A binder to this site on the hydrogenase maturation nickel metallochaperone HypA, from Phycisphaerae, faces a surface of mixed chemistry. Acidic side chains and exposed backbone groups, which are costly to remove from water, share the site with aromatic and proline rings that offer nonpolar contact. The binder here is a 125-residue nanobody (VHH). All structures and binding effects described are computational estimates, and none has been tested by experiment.

Target sequence: MAQGTAMVCTNCQFSLEAWEDGNPYGIDADKLLIEGLSRQEAKVNFYHPQPPPDGAFEFGVDVPHLCLACAFEFCVDNEEPTSTCPSCQSPKICDLWELESKTCPKCRRGTFVSDGFMIS

Starting nanobody sequence: QVQLVESGGGSVQAGGSLRLSCAASGYTLSDYAIGWFRQAPGKEREGVAALYARRGRTYYADSVKGRFTVSLDNAKNTVYLQMNSLKPEDTALYYCAAASFFSDYWPYESFYKYWGQGTQVTVSA

The predicted pose of the binder on its target:
């Protein structure tokens, strides 16, 4: 079972839902090879308790991140990882699950605390 | 360039213990989710245990809970599977495998990119 929490800024209440598993995906062979879609377009997400998709031939996880410099939210594909924010190019990017105690990029005055406990 | 090598398999009487090792070259195991799988003759390969040190997580199949323990020695870059109270039904070829990120789908072999060649465990009645 995946665990989750809300990461909430102590000052401005900016909040993000953080999940330990991220966003698992498989690459659908028909979409990629027959329909000619890009790898990104051929991704099919699935979440516990759903079984991995039939017909997928590659698996990975899109991991939600926050830019600590500009507050842009994006995913890093664990199979093709990047190290910088796609919006501002800052290297100060952070997995949402690891936000606790990080300075909030929206207000720059508070830090994130974990608020709550969720199970999927 | 990336290699996983299992060792520690062998024959043992029921009730006995064995410790399997999974040593890696070409990468640091603490950066990966490491799974142990087994395949008995005529059966599908199944997940046994998993460890993801970065998140402090361990998982076990119901059939081995309380008997098997997975652990990591960072200094030796080696993952262990301690198997206690072994039963004849634990007889199988045991594999270690690595995935680049932890998933709630730890028992699904499709998520693991790197595999060892396996080590045989035989438990006699």
């Amino acid at each position: 079972m995946a665990q989750g929490t809300a990461m909430v800024c102590t000052n401005c209440q900016f909040s993000l839902e953080a999940w330990e598993d991220g966003n698992p995906y498989g690459i659908d062979a028909d979409k990629l090879l027959i329909e000619g879609l890009s790898r990104q377009e051929a991704k099919v997400n699935f979440y516990h308790p759903q079984p991995p998709p039939d017909g997928a031939f590659e698996f990975g996880v899109d991991v939600p991140h926050l830019c600590l410099a500009c507050a842009f939210e994006f995913c890093v594909d664990n199979e093709e990882p990047t190290s910088t924010c796609p919006s501002c190019q800052s290297p100060k990017i952070c997995d949402l699950w690891e936000l606790e105690s990080k300075t909030c990029p929206k207000c720059r005055r508070g830090t994130f605390v974990s608020d709550g406990f969720m199970i999927s | 360039q990336v290699q996983l090598v299992e060792s520690g398999g062998g024959s043992v009487q029921a009730g006995g213990s064995l410790r399997l090792s999974c040593a890696a070259s070409g990468y640091t195991l603490s950066d990966y989710a490491i799974g142990w799988f087994r395949q008995a003759p005529g059966k599908e390969r199944e997940g046994v245990a998993a460890l993801y040190a970065r998140r402090g997580r361990t998982y076990y199949a119901d059939s081995v809970k309380g008997r098997f323990t997975v652990s990591l020695d960072n200094a030796k870059n080696t993952v262990y599977l301690q198997m206690n109270s072994l039963k004849p039904e634990d007889t199988a070829l045991y594999y270690c495998a690595a995935a680049s990120f932890f998933s709630d789908y730890w028992p699904y072999e499709s998520f693991y990119k790197y595999w060892g060649q396996g080590t045989q465990v035989t438990v006699s009645a």

Residues are numbered sequentially along each chain, without an antibody numbering scheme. In the starting model, Arg54, Arg55 and Arg57 of the nanobody's CDR2 loop form salt bridges with target Glu98, Asp95 and Glu20, respectively, and CDR3 supplies the rest of the interface. Each round makes substitutions in the current lead, initially the starting design, and is compared with it.

## Round 1: position 111

Phe111→Val, in CDR3, is predicted to stabilize the complex. The phenylalanine lies against target Phe46, Pro52 and Phe59, and valine keeps the contacts with Pro52 and Phe59 while giving up Phe46. A compact nonpolar side chain apparently suffices here, although the contacts alone do not explain the gain. Val111 is carried forward.

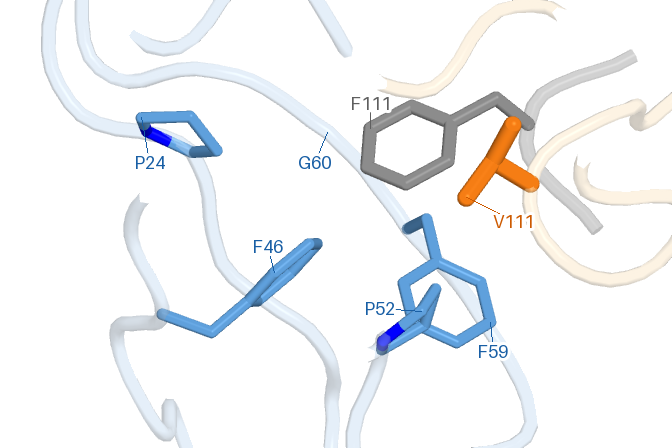
Phe111→Val near target Phe46, Pro52 and Phe59, with the old side chain in gray, the new one in orange and target residues in blue. Only one of the repeated predictions is pictured each time, with dashes for its possible hydrogen bonds; the text counts only contacts that most of the models share.

## Round 2: position 105

Tyr105→Arg, in CDR3, ranks far lower. The tyrosine rests against target Phe46, Tyr47, Gln50, Pro51 and Pro52 and hydrogen-bonds to the backbone of Tyr47, His48 and Gln50. Arginine retains the bonds to Tyr47 and Gln50 but loses the one to His48 and the contact with both prolines, and the nanobody repositions. A flexible, charged chain is probably a poor replacement for a ring that fits this loop. Tyr105 stays.

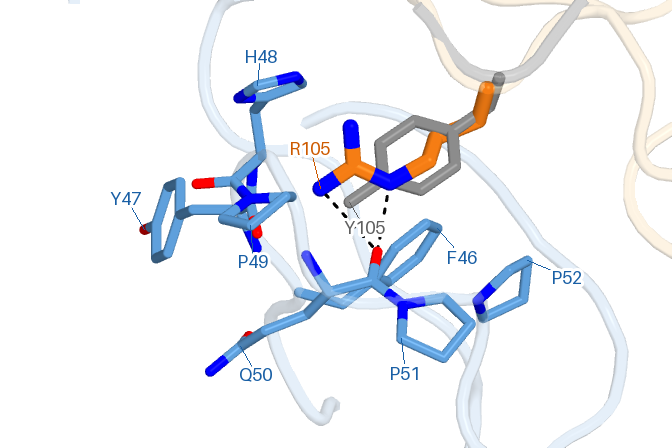
Tyr105→Arg beside the target segment from Phe46 to Pro52.

## Round 3: positions 54, 101, 104 and 105

Arg54→Lys in CDR2, together with Phe101→Leu, Asp104→Gln and Tyr105→Lys in CDR3, is expected to reduce affinity sharply. The variant cannot be placed reliably on the target, so its contacts are unknown. In the current lead, Arg54 pairs with target Asp95 and Glu98, Phe101 touches target Asp21, and Asp104 bonds to the backbone of target Met1 and Ala2. Loss of the Tyr105 ring is a plausible cause given round 2, but the effects cannot be separated. None of the substitutions is kept.

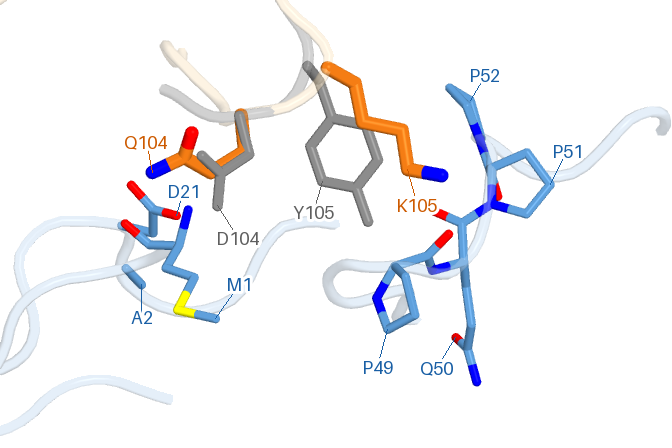
Tyr105→Lys and Asp104→Gln, overlaid on the earlier design's pose, with target Met1, Ala2, Asp21 and Pro49 to Pro52.

## Round 4: position 108

Tyr108→Asp, in CDR3, is predicted to destabilize the complex severely. The tyrosine covers target Pro51 and Pro52, whereas the aspartate variant yields no dependable binding geometry. Proline rings associate well with aromatic faces, and a short carboxylate likely forfeits that interaction while bringing negative charge toward an acidic target. Tyr108 is retained.

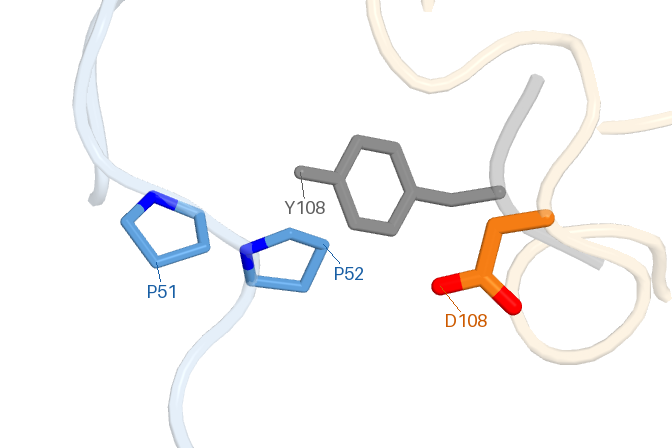
Tyr108→Asp with target Pro51 and Pro52.

## Round 5: positions 102, 103 and 104

With Phe102→Gly, Ser103→Thr and Asp104→Ser in CDR3, the design comes out ahead in the prediction. Asp104 bonds to the backbone of target Met1 and Ala2 but sits close to the similarly charged target Asp21. Ser104 stays against Met1 and Ala2 and hydrogen-bonds to Asp21, which plausibly turns a repulsion into an attraction. Thr103 rests against Asp21, where Ser103 makes a hydrogen bond. Phe102 only grazes target Phe59, and glycine makes no persistent contact.

Elsewhere, nanobody Phe101 gains contact with target Phe59, and Arg54 loses its salt bridge to target Glu98. The substitutions share the credit, and all enter the current lead.

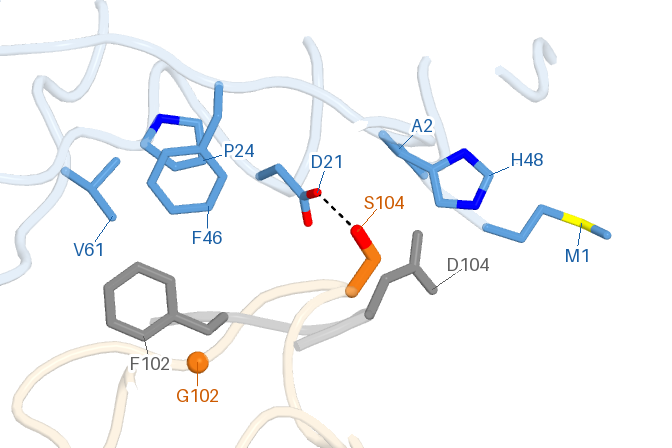
Asp104→Ser and Phe102→Gly near target Met1, Ala2, Asp21, Pro24 and His48.

## Round 6: positions 59, 100, 101 and 107

Tyr59→Ser in CDR2, combined with Ser100→Arg, Phe101→Thr and Pro107→Asp in CDR3, is expected to enhance affinity. Ser100 hydrogen-bonds to target Asn78 and Glu79. Arg100 lies along both, forms a salt bridge with Glu79, bonds to the Asn78 backbone and pairs its own backbone with that of target Gly60. Nanobody Thr103 also gains hydrogen bonds to target Glu20 and Asp21.

These additions may outweigh the loss at position 101, where phenylalanine contacts target Phe59, Gly60 and Val61 but threonine only brushes Pro24, Phe46 and Val61. Nanobody Tyr59 makes slight contact with target Glu20, while Ser59 and both residues at position 107 have no lasting target partner. The whole set is adopted, with individual contributions unresolved.

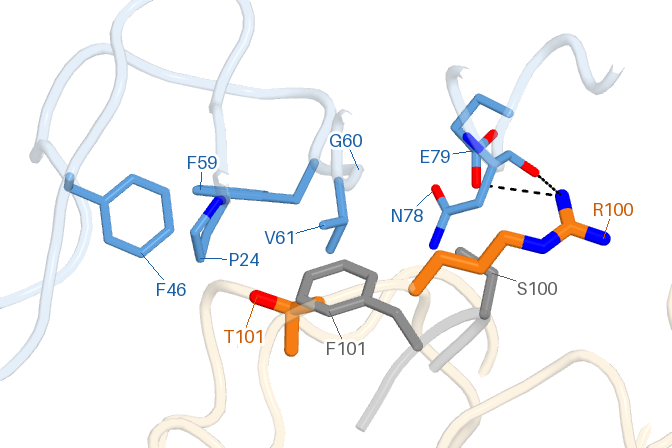
Ser100→Arg and Phe101→Thr with target Pro24, Phe46, Phe59 to Val61, Asn78 and Glu79.

## Round 7: positions 100, 102 and 104

The CDR3 combination Arg100→Tyr, Gly102→Asn and Ser104→Arg falls far behind in the prediction. Tyr100 remains against target Asn78 and Glu79 but lacks the salt bridge and the backbone pairing with Gly60. Asn102 leans on target Asp21, and Arg104 forms a salt bridge with Asp21 and bonds to the backbone of target Ser120. Between them, nanobody Thr103 loses its hold on target Glu20 and Asp21. The larger neighbors may disturb this part of the loop, and the new salt bridge does not compensate for the losses. The current lead is unchanged.

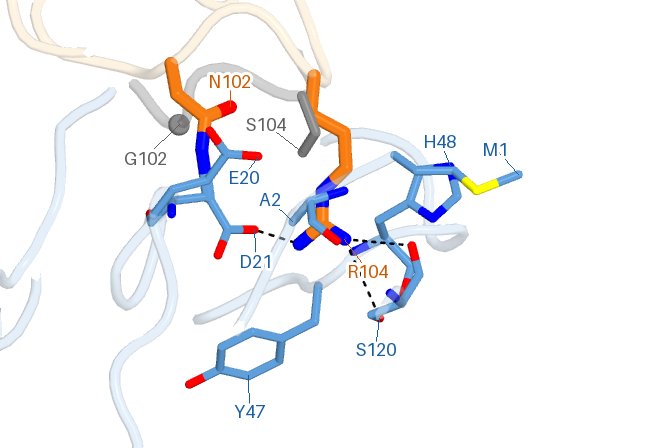
Ser104→Arg and Gly102→Asn near target Met1, Ala2, Glu20, Asp21, His48 and Ser120.

## Round 8: positions 57, 102, 105 and 111

Arg57→His in CDR2, with Gly102→Met, Tyr105→Met and Val111→Asp in CDR3, is expected to hurt considerably. No credible arrangement of the complex emerges. The set removes the arginine that engages target Gln3 and Glu20, adds bulk near target Asp21, Pro24 and Val61, and takes the tyrosine from the Phe46–Pro52 loop. It also puts a charge in place of the valine facing target Pro52 and Phe59. Any of these could contribute, and the variant is discarded.

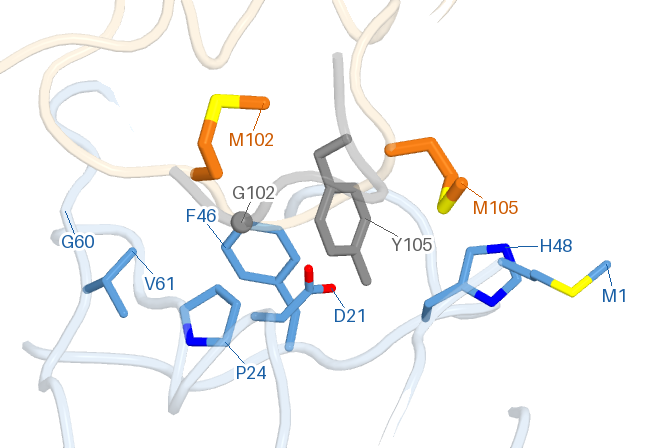
Tyr105→Met and Gly102→Met, superimposed on the earlier design's pose, with target Asp21, Pro24, Phe46, His48 and Val61.

## Round 9: positions 100, 101, 105 and 111

A variant carrying Arg100→Ser, Thr101→Tyr, Tyr105→Phe and Val111→Phe in CDR3 ranks much lower. Its position on the target is too uncertain to assign contacts. Ser100 and Phe111 restore starting residues that are compatible with a modeled interface, which casts some suspicion on the other changes. Tyr101 adds bulk near target Pro24, Phe46 and Val61, and Phe105 lacks the hydroxyl that can bond to the target backbone. Neither is tested alone, and none of the set is retained.

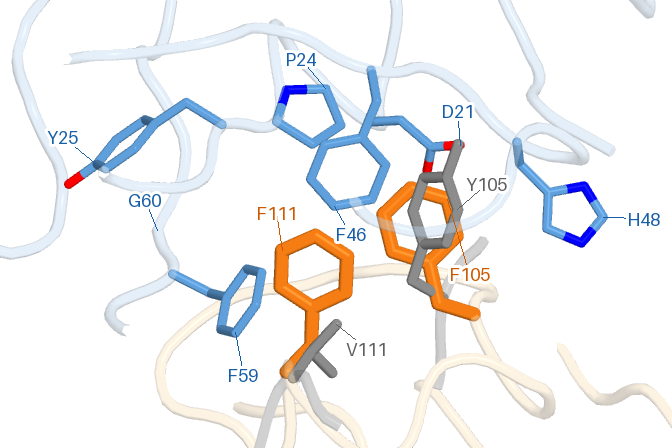
Tyr105→Phe and Val111→Phe with target Asp21, Pro24, Phe46, His48 and Phe59.

## Round 10: positions 52 and 101

Tyr52→Asp in CDR2 and Thr101→Val in CDR3 are together expected to help. Valine resembles threonine in shape but has a methyl in place of the hydroxyl. Where threonine makes only glancing contact, valine settles against target Pro24, Phe59, Gly60 and Val61, a largely nonpolar patch. Nanobody Arg100 gains a backbone hydrogen bond to target Asn78, while Thr103 loses its bond to target Glu20 and its backbone bond to Asp21.

Neither residue at nanobody position 52 engages the target consistently, so Val101 is the likelier source of the gain, though it is not isolated. Both substitutions join the current lead.

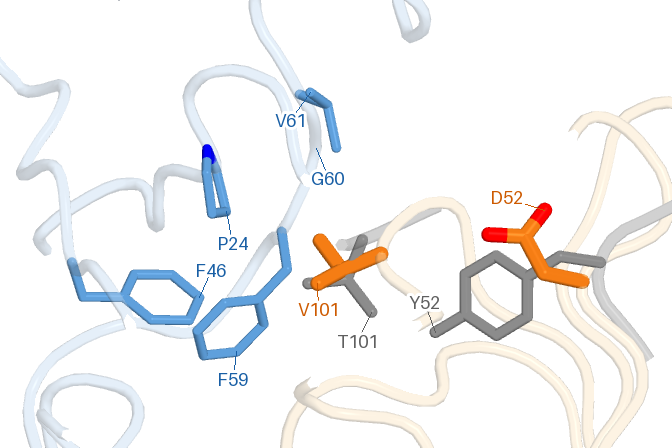
Thr101→Val and Tyr52→Asp, shown with target Pro24, Phe46, Phe59, Gly60 and Val61.

## Round 11: positions 55, 103 and 108

Arg55→Tyr in CDR2, with Thr103→Val and Tyr108→Gly in CDR3, is predicted to destabilize the complex greatly. The modeling settles on no trustworthy binding mode. Arg55 lies against target Glu20 and Trp97, bonds to the Glu20 backbone and forms a salt bridge with Asp95, which tyrosine cannot do. Val103 lacks the hydroxyl with which threonine bonds to target Asp21, and Gly108 has no side chain to cover target Pro51 and Pro52. The damage cannot be apportioned, and the current lead stands.

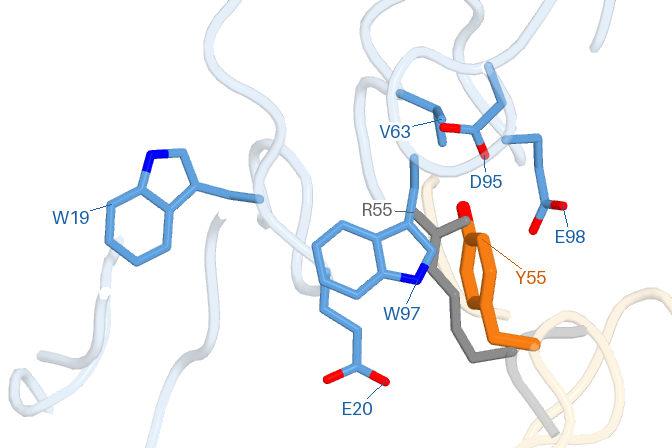
Arg55→Tyr, placed on the earlier design's pose, near target Trp19, Glu20, Asp95, Trp97 and Glu98.

## Round 12: positions 57, 104 and 110

A large drop in affinity is expected from Arg57→Ser in CDR2 combined with Ser104→Gly and Ser110→Thr in CDR3. The variant's placement is again unreliable. Ser57 cannot keep the salt bridge to target Glu20, and Gly104 lacks the hydroxyl that bonds to target Asp21 and may also loosen the loop. Ser110 only skims target Pro52 and Phe59, so its replacement seems a less likely cause. The set is not adopted.

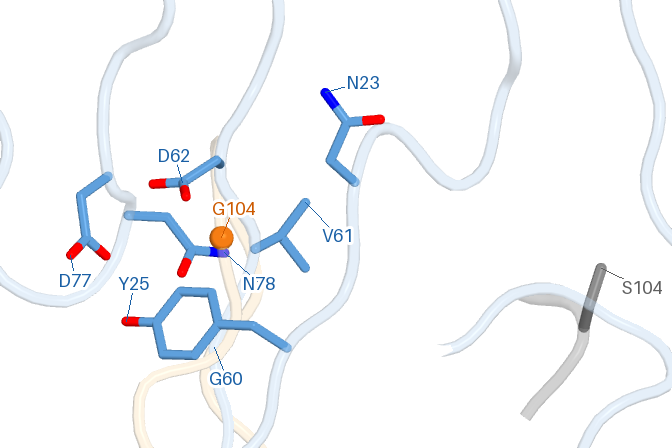
Ser104→Gly, overlaid on the earlier design's pose, with target Asn23, Tyr25, Gly60 to Asp62, Asp77 and Asn78.

## Round 13: position 100

Arg100→His, in CDR3, ranks about level with the current lead. Histidine preserves the hydrogen bonds to target Asn78 and the contact with Asn78 and Glu79, and it replaces the Glu79 salt bridge with a hydrogen bond. A full positive charge thus appears dispensable when these polar contacts survive, which also cautions against crediting round 6 to the salt bridge alone. Arg100 remains.

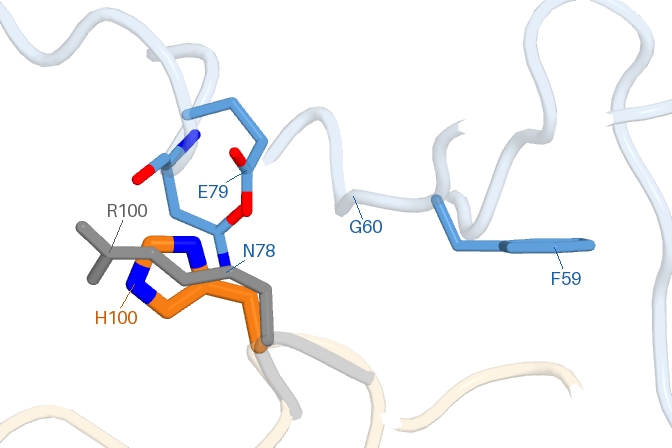
Arg100→His beside target Phe59, Gly60, Asn78 and Glu79.

## Round 14: positions 101, 103 and 104

Val101→Tyr, Thr103→Ser and Ser104→Asp, all in CDR3, leave the design far behind in the prediction. Tyr101 gives up target Pro24, Phe59 and Gly60, reaching instead to Asp21, Val63, Asn78 and Asp95 while still touching Val61. Nanobody Arg100 loses its bonds to target Asn78 and its salt bridge to Glu79. Ser103 makes only faint contact with target Asp21, and Asp104 returns a negative charge to that residue's vicinity.

New salt bridges from nanobody Arg54 and Arg57, to target Glu98 and Asp21 respectively, do not rescue the variant. Disturbed packing and charge repulsion may both contribute, and the substitutions are dropped.

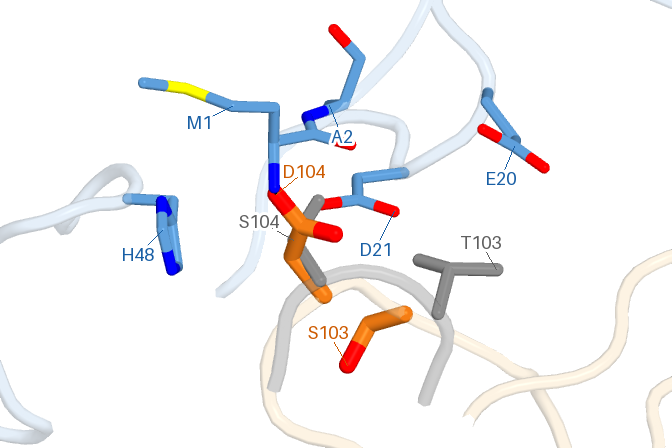
Ser104→Asp and Thr103→Ser with target Met1, Ala2, Glu20, Asp21 and His48.

## Round 15: positions 104 and 108

Ser104→Thr and Tyr108→Leu, in CDR3, are expected to hurt substantially. The nanobody adopts a different orientation, in which Thr104 trades the serine's contacts with target Met1, Ala2, Asp21 and His48 for a backbone pairing with Glu20. Leu108 meets target Asp21 and Pro24 rather than Pro51 and Pro52, and nanobody Val101 loses target Pro24 and Phe59. Branching at 104, loss of the ring at 108, or both may be responsible. Neither is kept.

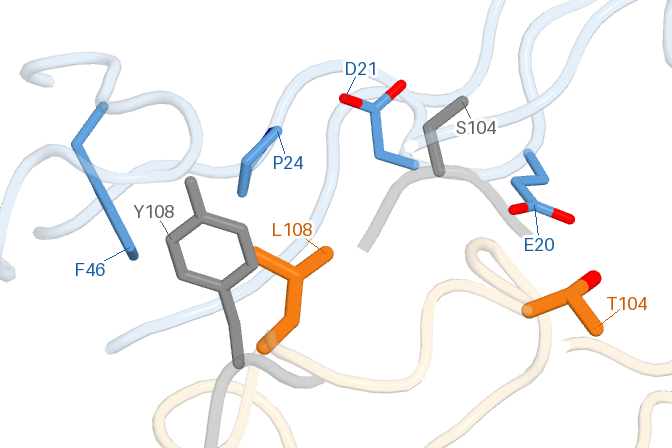
Ser104→Thr and Tyr108→Leu, with the old binder superimposed on the new pose, near target Glu20, Asp21, Pro24 and Phe46.

## Final design and site preferences

The best design overall is that of round 10, which ranks far higher than the start and has a confidently predicted interface. It carries Tyr52→Asp, Tyr59→Ser, Ser100→Arg, Phe101→Val, Phe102→Gly, Ser103→Thr, Asp104→Ser, Pro107→Asp and Phe111→Val.

Final nanobody sequence: QVQLVESGGGSVQAGGSLRLSCAASGYTLSDYAIGWFRQAPGKEREGVAALDARRGRTSYADSVKGRFTVSLDNAKNTVYLQMNSLKPEDTALYYCAAARVGTSYWDYESVYKYWGQGTQVTVSA

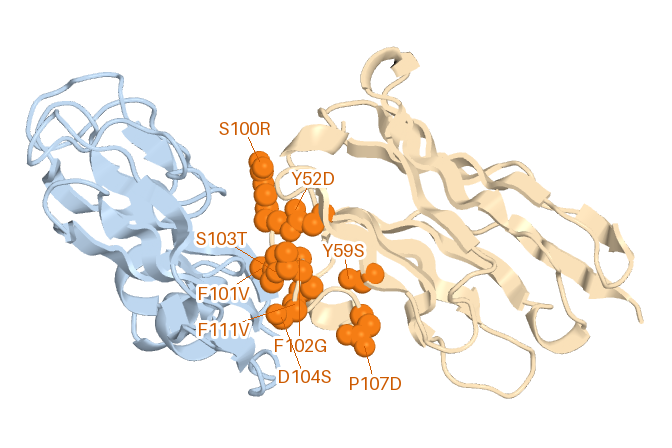
The final complex, with the target in pale blue, the nanobody in pale orange and side chains that differ from the start as orange spheres.

The predictions favor tyrosines at nanobody positions 105 and 108, both covering the target's proline-rich loop and Tyr105 also bonding to its backbone. Charged replacements at either position rank far lower even when made alone. Compact nonpolar residues suit the surface around target Phe59, with Val111 supported directly and Val101 as part of a pair.

The target's acidic residues appear to call for different partners. Nanobody Arg55, Arg57 and Lys113 form salt bridges with target Asp95, Glu20 and Glu79, although none is tested in isolation. At position 100, arginine and histidine serve about equally against target Asn78 and Glu79. Near target Asp21, the favored arrangement is Gly102 followed by the small hydroxyl-bearing Thr103 and Ser104. On the evidence of combined substitutions, the predictions argue against a carboxylate at 104, added bulk at 102 or 104, tyrosine at 101, and new salt bridges gained at the expense of the existing CDR3 fit.